A binder for this site on the DUF4258 domain-containing protein from Lichenibacterium minor has to deal with mixed chemistry. Hydrophobic side chains lie among acidic and basic ones, beside a strand edge whose backbone offers hydrogen bonds. The problem is to cover the nonpolar surface without stranding polar groups away from water.

Target sequence: MKERLRMAQANYKTETGVVRSVAANPSCHWIWTRHAREEMRNDQRVIADIQHALTNGHVDLIERKQDDVWRVLGRDLDGKPCGVACAVDEDIPSIKVITTF

Starting 90-residue minibinder: RRRRRRRRREEEERRRRRRRIIRRMLRPLDDEIFGGKSNDDGDIVQSAAEQAFLRAYREFIELILRYLTSKQIRAILDKAIDFVRRERRQ

Predicted complex (target, then binder):
Amino acid sequence: MKERLRMAQANYKTETGVVRSVAANPSCHWIWTRHAREEMRNDQRVIADIQHALTNGHVDLIERKQDDVWRVLGRDLDGKPCGVACAVDEDIPSIKVITTF
Amino acid sequence: RRRRRRRRREEEERRRRRRRIIRRMLRPLDDEIFGGKSNDDGDIVQSAAEQAFLRAYREFIELILRYLTSKQIRAILDKAIDFVRRERRQ
Repeated sequence: MKERLRMAQANYKTETGVVRSVAANPSCHWIWTRHAREEMRNDQRVIADIQHALTNGHVDLIERKQDDVWRVLGRDLDGKPCGVACAVDEDIPSIKVITTF
Repeated sequence: RRRRRRRRREEEERRRRRRRIIRRMLRPLDDEIFGGKSNDDGDIVQSAAEQAFLRAYREFIELILRYLTSKQIRAILDKAIDFVRRERRQ
């Protein structure tokens, strides 16, 4: 039974579903900027922490510039709050991790 | 005395310790992935094969932590690093 009875959704519910689905897709291509890798090192986070946050988080802000940048709020593997700014392409599929915080 | 609260705290600490070990096993693999070829913008592109391997590796480590010694786990890590290196040489 697959019902979308929760049509009265929180902000960015559709985009939250998209990022979770793309991040969970085994064919997803992941792109890591230098800045994202630096921030992950500073916060002692590994790739799995970021992927966990994206797979289980929610989109809370989208900056619509040349390319859309999605801010996803989730938790790392330690359960600590983890934010990720990323560019999501559902068609490739791919996620570019632009920064983490 | 506070046996129930102590039991919950001990379970929380075991879970946190397990995640710490898993992260310790994952970090060298991350270093290999991030040491690979960057594109024109300095970004590291992680292949779908590397992603699939990383997920399977994490799930495998979570499963075997109860059965293997630290020496055996390190041997598995060395093989995982070798896989990533071979993937990037193609």

Every structure and binding outcome described here came from computational prediction, with nothing measured. The starting design served as the first lead.

## Design 1: binder position 30

Mutating Asp30 to Val gave a design that underperformed the start by a wide margin in silico. In the binder's first helix, Asp30 had rested against target Val46 and Ile47 and hydrogen-bonded to the Ile47 backbone. Valine's side chain cannot make that bond, which may be why no reliable binding mode emerged.

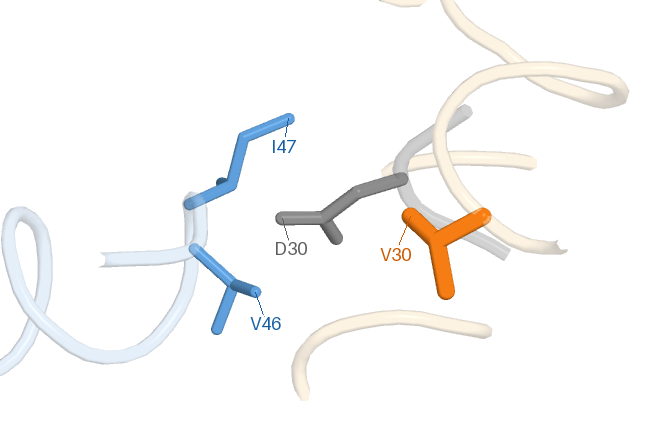
Asp30 to Val beside target Val46 and Ile47, with the old side chain gray, the new one orange and target residues blue. In every panel, a dashed line is a polar contact in that particular model; the text follows the consensus of the predictions, so the two can differ.

## Design 2: binder position 34

Phe34 to Val underperformed severely. The ring, also on the first helix, had lain against target Trp32, Arg37, Met40 and Ile47. With valine the binder could not be placed with confidence, suggesting that a small hydrophobic group covered too little of this patch.

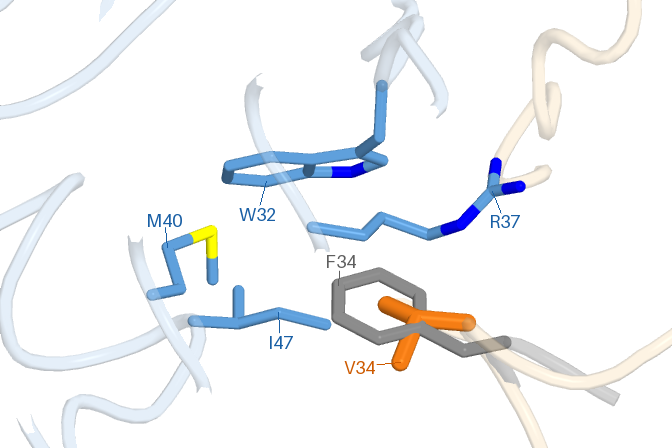
Phe34 to Val near target Trp32, Arg37, Met40 and Ile47.

## Design 3: binder position 26

With Leu26 changed to Phe, the design underperformed the lead. Leucine had touched target Val46, whereas phenylalanine found no consistent partner. Elsewhere, binder Val45 gained target Ile31 and binder Arg58 lost target Leu77. The rigid ring probably fitted less readily than leucine.

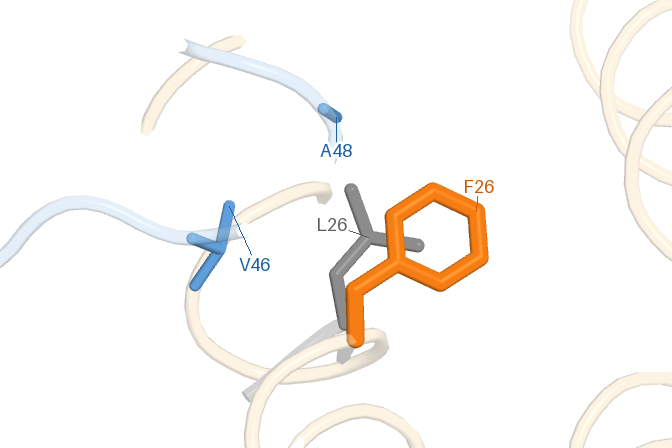
Leu26 to Phe with target Val46 and Ala48.

## Design 4: binder position 34

Phe34 to His underperformed heavily. Histidine reached the same target residues as phenylalanine, and binder Asp31 gained a salt bridge to target Arg41, so the contacts alone did not explain the drop. A smaller, polar ring may have paid more to shed its water in this largely nonpolar patch.

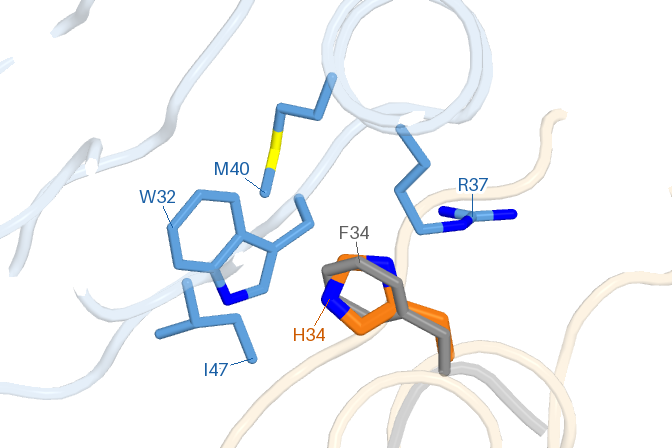
Phe34 to His amid target Trp32, Arg37, Met40 and Ile47.

## Design 5: binder position 23

The mutation Arg23 to Asn also underperformed. From the first helix, arginine had formed salt bridges with target Asp49 and Asp78. Asparagine hydrogen-bonded to Asp49 and touched target Val46 and Leu77, but a short neutral amide was apparently a poor substitute for a positive charge beside these acids.

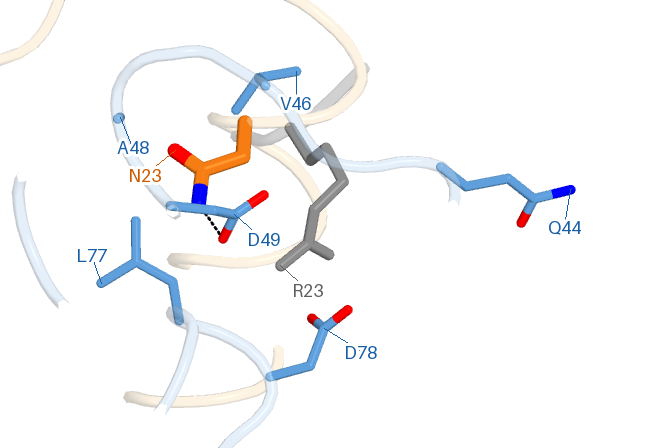
Arg23 to Asn with target Val46, Asp49, Leu77 and Asp78.

## Design 6: binder positions 34 and 51

Phe34 to Val combined with Gln51 to Asn underperformed, though less severely than Val34 alone. Val34 retained only target Ile47. On the second helix, Asn51 kept the contact with target Trp30 and the hydrogen bond to the target's own Gln51, and added bonds to the backbone of target Asn25 and Cys28. These may have partly offset the missing ring, but Asn51 was never tested by itself.

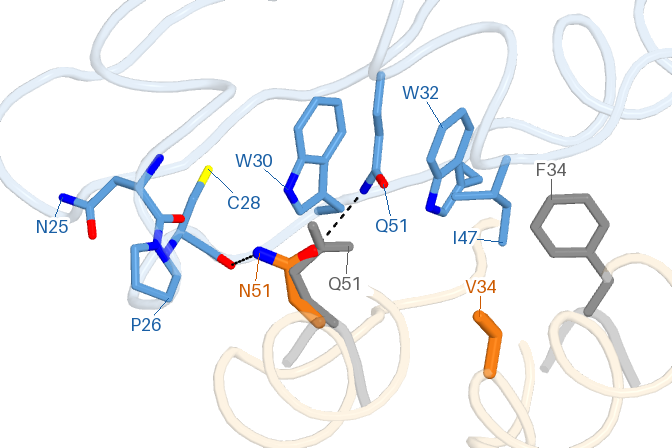
Gln51 to Asn and Phe34 to Val, with target Asn25, Cys28, Trp30, Ile47 and Gln51.

## Design 7: binder position 43

Asp43 to Thr outperformed the start in silico and became the current lead. This loop residue stayed against target Ile31 and Thr33 but gave up a salt bridge to target Lys96. Meanwhile, target Ile47 gained binder Gln46 and lost binder Ile33. Threonine favors an extended backbone and is easier to bury than a carboxylate, which plausibly outweighed the lost ion pair along the target's strand.

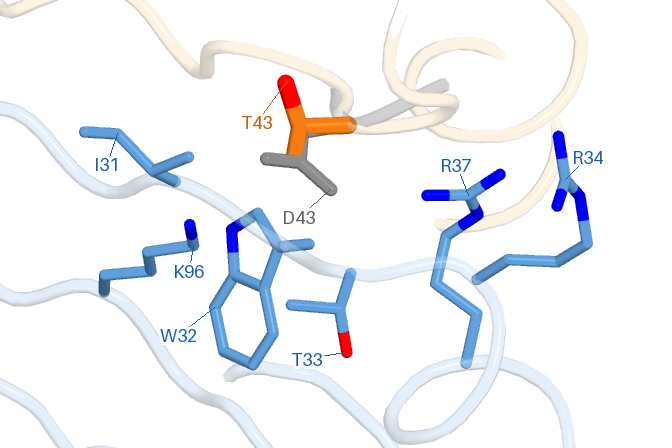
Asp43 to Thr near target Ile31, Thr33 and Lys96.

## Design 8: binder position 18

Arg18 to Met performed on a par with the Thr43 lead and was not kept. Neither side chain engaged the target consistently from this part of the first helix. Contacts came and went elsewhere without a net effect.

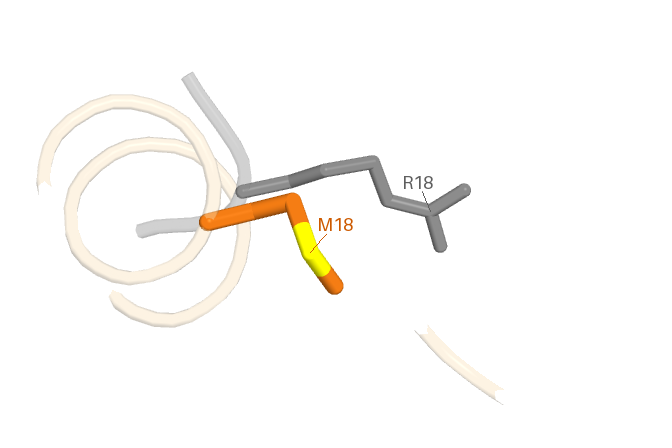
Arg18 to Met, with no target residue close enough to be drawn.

## Design 9: binder position 48

Changing Ala48 to Pro left performance essentially level, and the lead stood. Proline kept alanine's contact with target Ser27 and added target His29, while binder Arg23 lost touch with target Val46. Proline is often accepted at the beginning of a helix, which probably explained the tolerance here in the second helix.

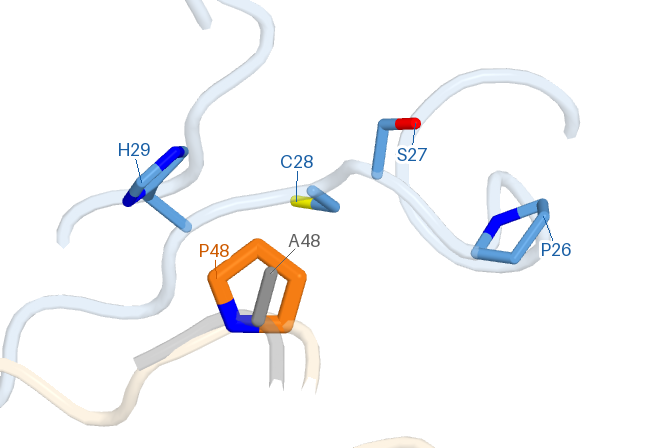
Ala48 to Pro beside target Ser27 and His29.

## Design 10: binder position 30

Asp30 to Thr underperformed the current lead. Threonine preserved the contacts with target Val46 and Ile47, including the hydrogen bond to the Ile47 backbone, which may explain why it fell less far than valine. Its hydroxyl was perhaps a weaker partner than a carboxylate, and both replacements branch at the beta carbon, which helices disfavor.

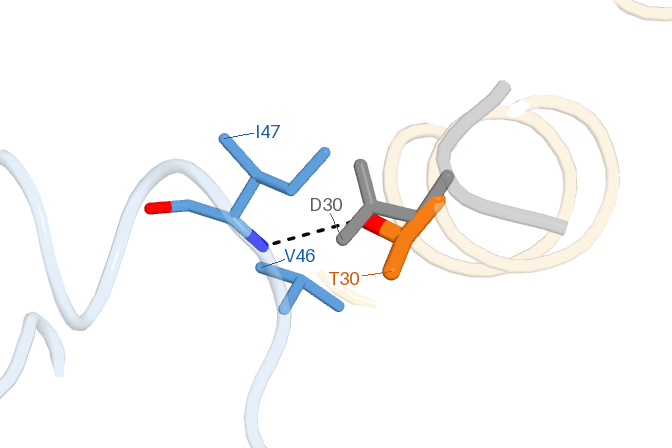
Asp30 to Thr against target Val46 and Ile47.

## Design 11: binder positions 33 and 34

Together, Ile33 to Gly and Phe34 to Val underperformed drastically. Ile33 had only grazed target Ile47, and neither new residue held a lasting target contact. Binder Arg27 also came near the like-charged target Arg41. Glycine may have loosened the helix, but Val34 alone had already caused a large drop in the starting design.

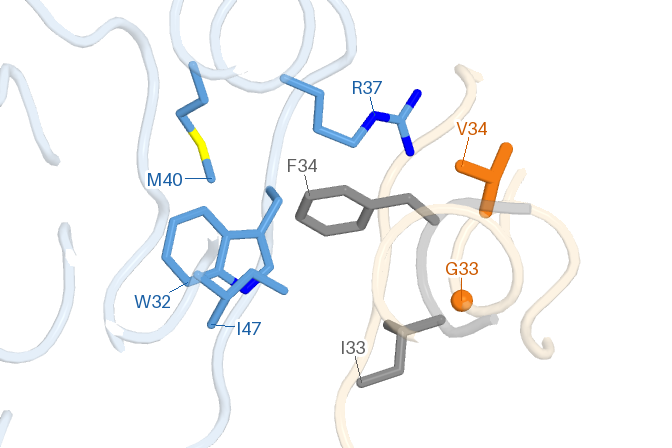
Phe34 to Val and Ile33 to Gly, with target Trp32, Arg37, Met40 and Ile47.

## Design 12: binder position 30

Asp30 to Val, this time made in the Thr43 lead, again underperformed by a large margin. The predicted complex was once more uncertain. The improved loop evidently could not make up for losing aspartate and its bond to the backbone of target Ile47.

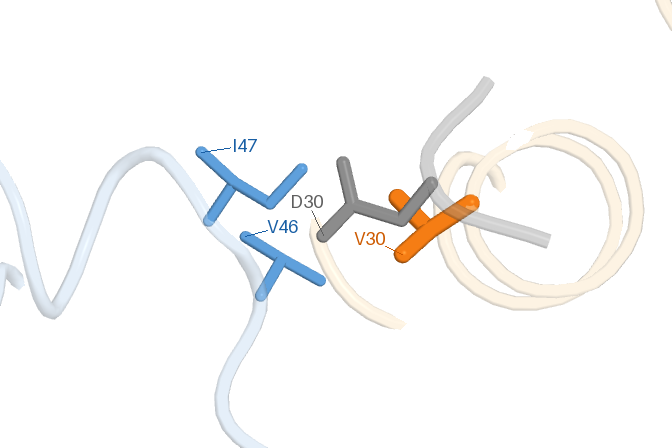
Asp30 to Val next to target Val46 and Ile47.

## Design 13: binder position 34

Phe34 to Trp underperformed, although not as steeply as valine or histidine had alone. The indole kept target Trp32, Arg37 and Ile47 but lost Met40. Taken together, these substitutions suggested a patch best matched by a nonpolar ring of phenylalanine's size.

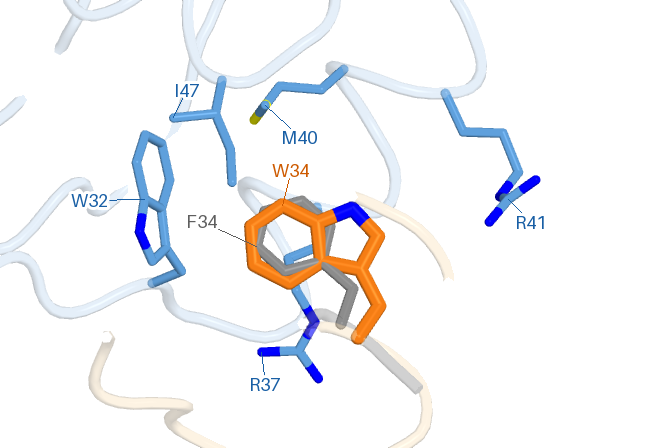
Phe34 to Trp with target Trp32, Arg37, Met40 and Ile47.

## Design 14: binder positions 45 and 46

Val45 to Thr together with Gln46 to Leu outperformed the current lead and replaced it. Thr45, like valine, only brushed target Trp30 and Ile31. Leu46 kept the loop's backbone pairing with target Trp30 and its contacts with Trp30 and Ile47, while giving up glutamine's hydrogen bond to target Trp32.

Leucine may have suited those hydrophobic neighbors better, and threonine a mostly exposed position. Contacts also shifted elsewhere, with binder Arg27 settling against target Gln44. Since the mutations came together, neither could be credited alone.

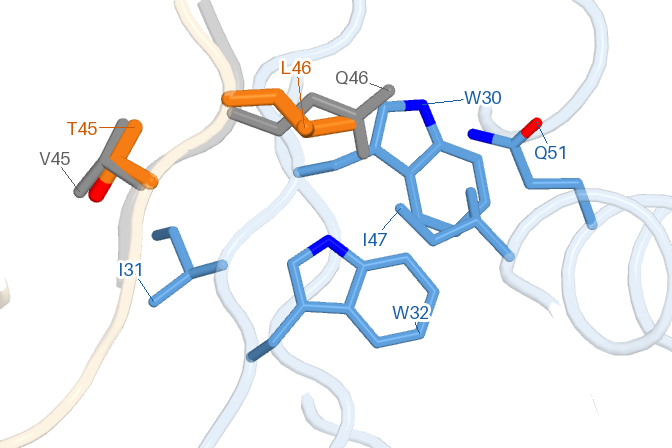
Gln46 to Leu and Val45 to Thr, with target Trp30, Ile31, Trp32 and Ile47.

## Design 15: binder positions 1 and 44

Arg1 to Asn with Ile44 to Val roughly matched the new lead and was not adopted. The binder's first residue had no stable target contact in either form. In the loop, Val44 reproduced isoleucine's backbone pairing with target Trp32 and its contact with target Arg37.

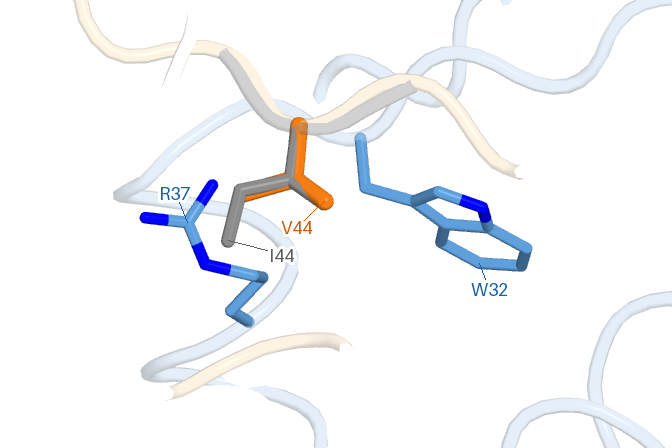
Ile44 to Val near target Trp32 and Arg37.

## Design 16: binder position 44

On its own, Ile44 to Val made no appreciable difference, so the lead kept isoleucine. The interactions with target Trp32 and Arg37 again survived. Both side chains suit an extended backbone, and isoleucine's extra carbon seemed to add little.

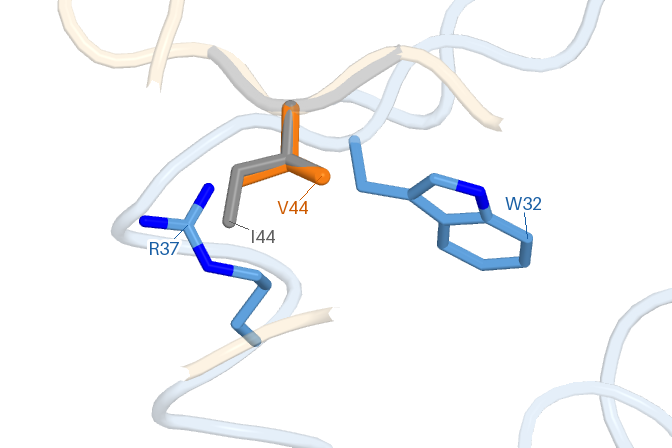
Ile44 to Val alongside target Trp32 and Arg37.

## Design 17: binder positions 44 and 83

Pairing Ile44 to Val with Phe83 to Ala produced a design that greatly underperformed the lead. Val44 kept its contacts and had been neutral alone, which pointed to Ala83. Neither residue at this third-helix position steadily touched the target, so direct contacts offered no explanation. Removing the ring may have disturbed the binder's own helix packing.

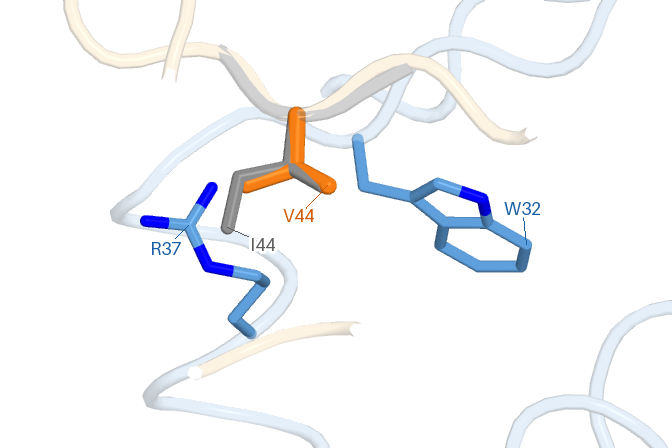
Ile44 to Val, from the design that also carried Phe83 to Ala, with target Trp32 and Arg37.

## The final lead and what the site favors

Design 14 was the best overall, carrying Asp43 to Thr, Val45 to Thr and Gln46 to Leu. It far outperformed the starting design in silico, and its interface was predicted with confidence.

Final sequence: RRRRRRRRREEEERRRRRRRIIRRMLRPLDDEIFGGKSNDDGTITLSAAEQAFLRAYREFIELILRYLTSKQIRAILDKAIDFVRRERRQ

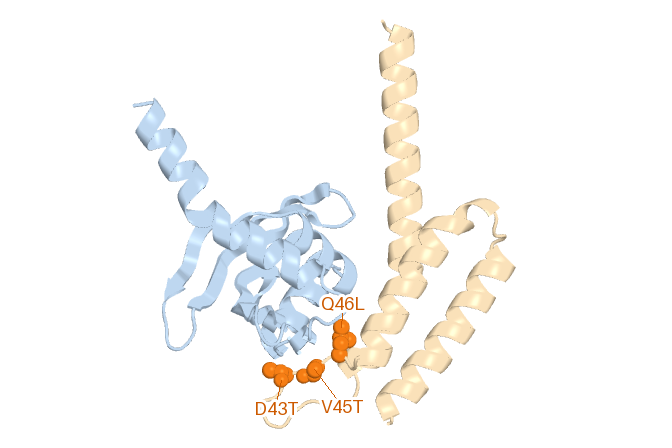
The final complex, with the target pale blue, the binder pale orange and the side chains that differ from the start as orange spheres.

On the binder's first helix, the predictions favored Phe34 against target Trp32, Arg37, Met40 and Ile47, and Asp30 bonding to the backbone of target Ile47. They also favored Leu26 beside target Val46 and a positive Arg23 between target Asp49 and Asp78. Binder Arg19 and Arg27 bonded to the backbone of target Leu77 and Gln44, respectively, but were never varied.

In the loop, the modelled interface relied on binder residues 44 and 46 pairing with the backbone of target Trp32 and Trp30. The favored side chains were an uncharged threonine at 43, isoleucine or valine at 44, and Thr45 together with Leu46. Just beyond, an amide at binder position 51 bonded to the target's Gln51.

The predictions argued against a smaller, more polar or bulkier residue at binder position 34, valine or threonine at 30, a ring at 26 and a short neutral residue at 23. They also favored keeping Phe83, even though it lay outside the interface.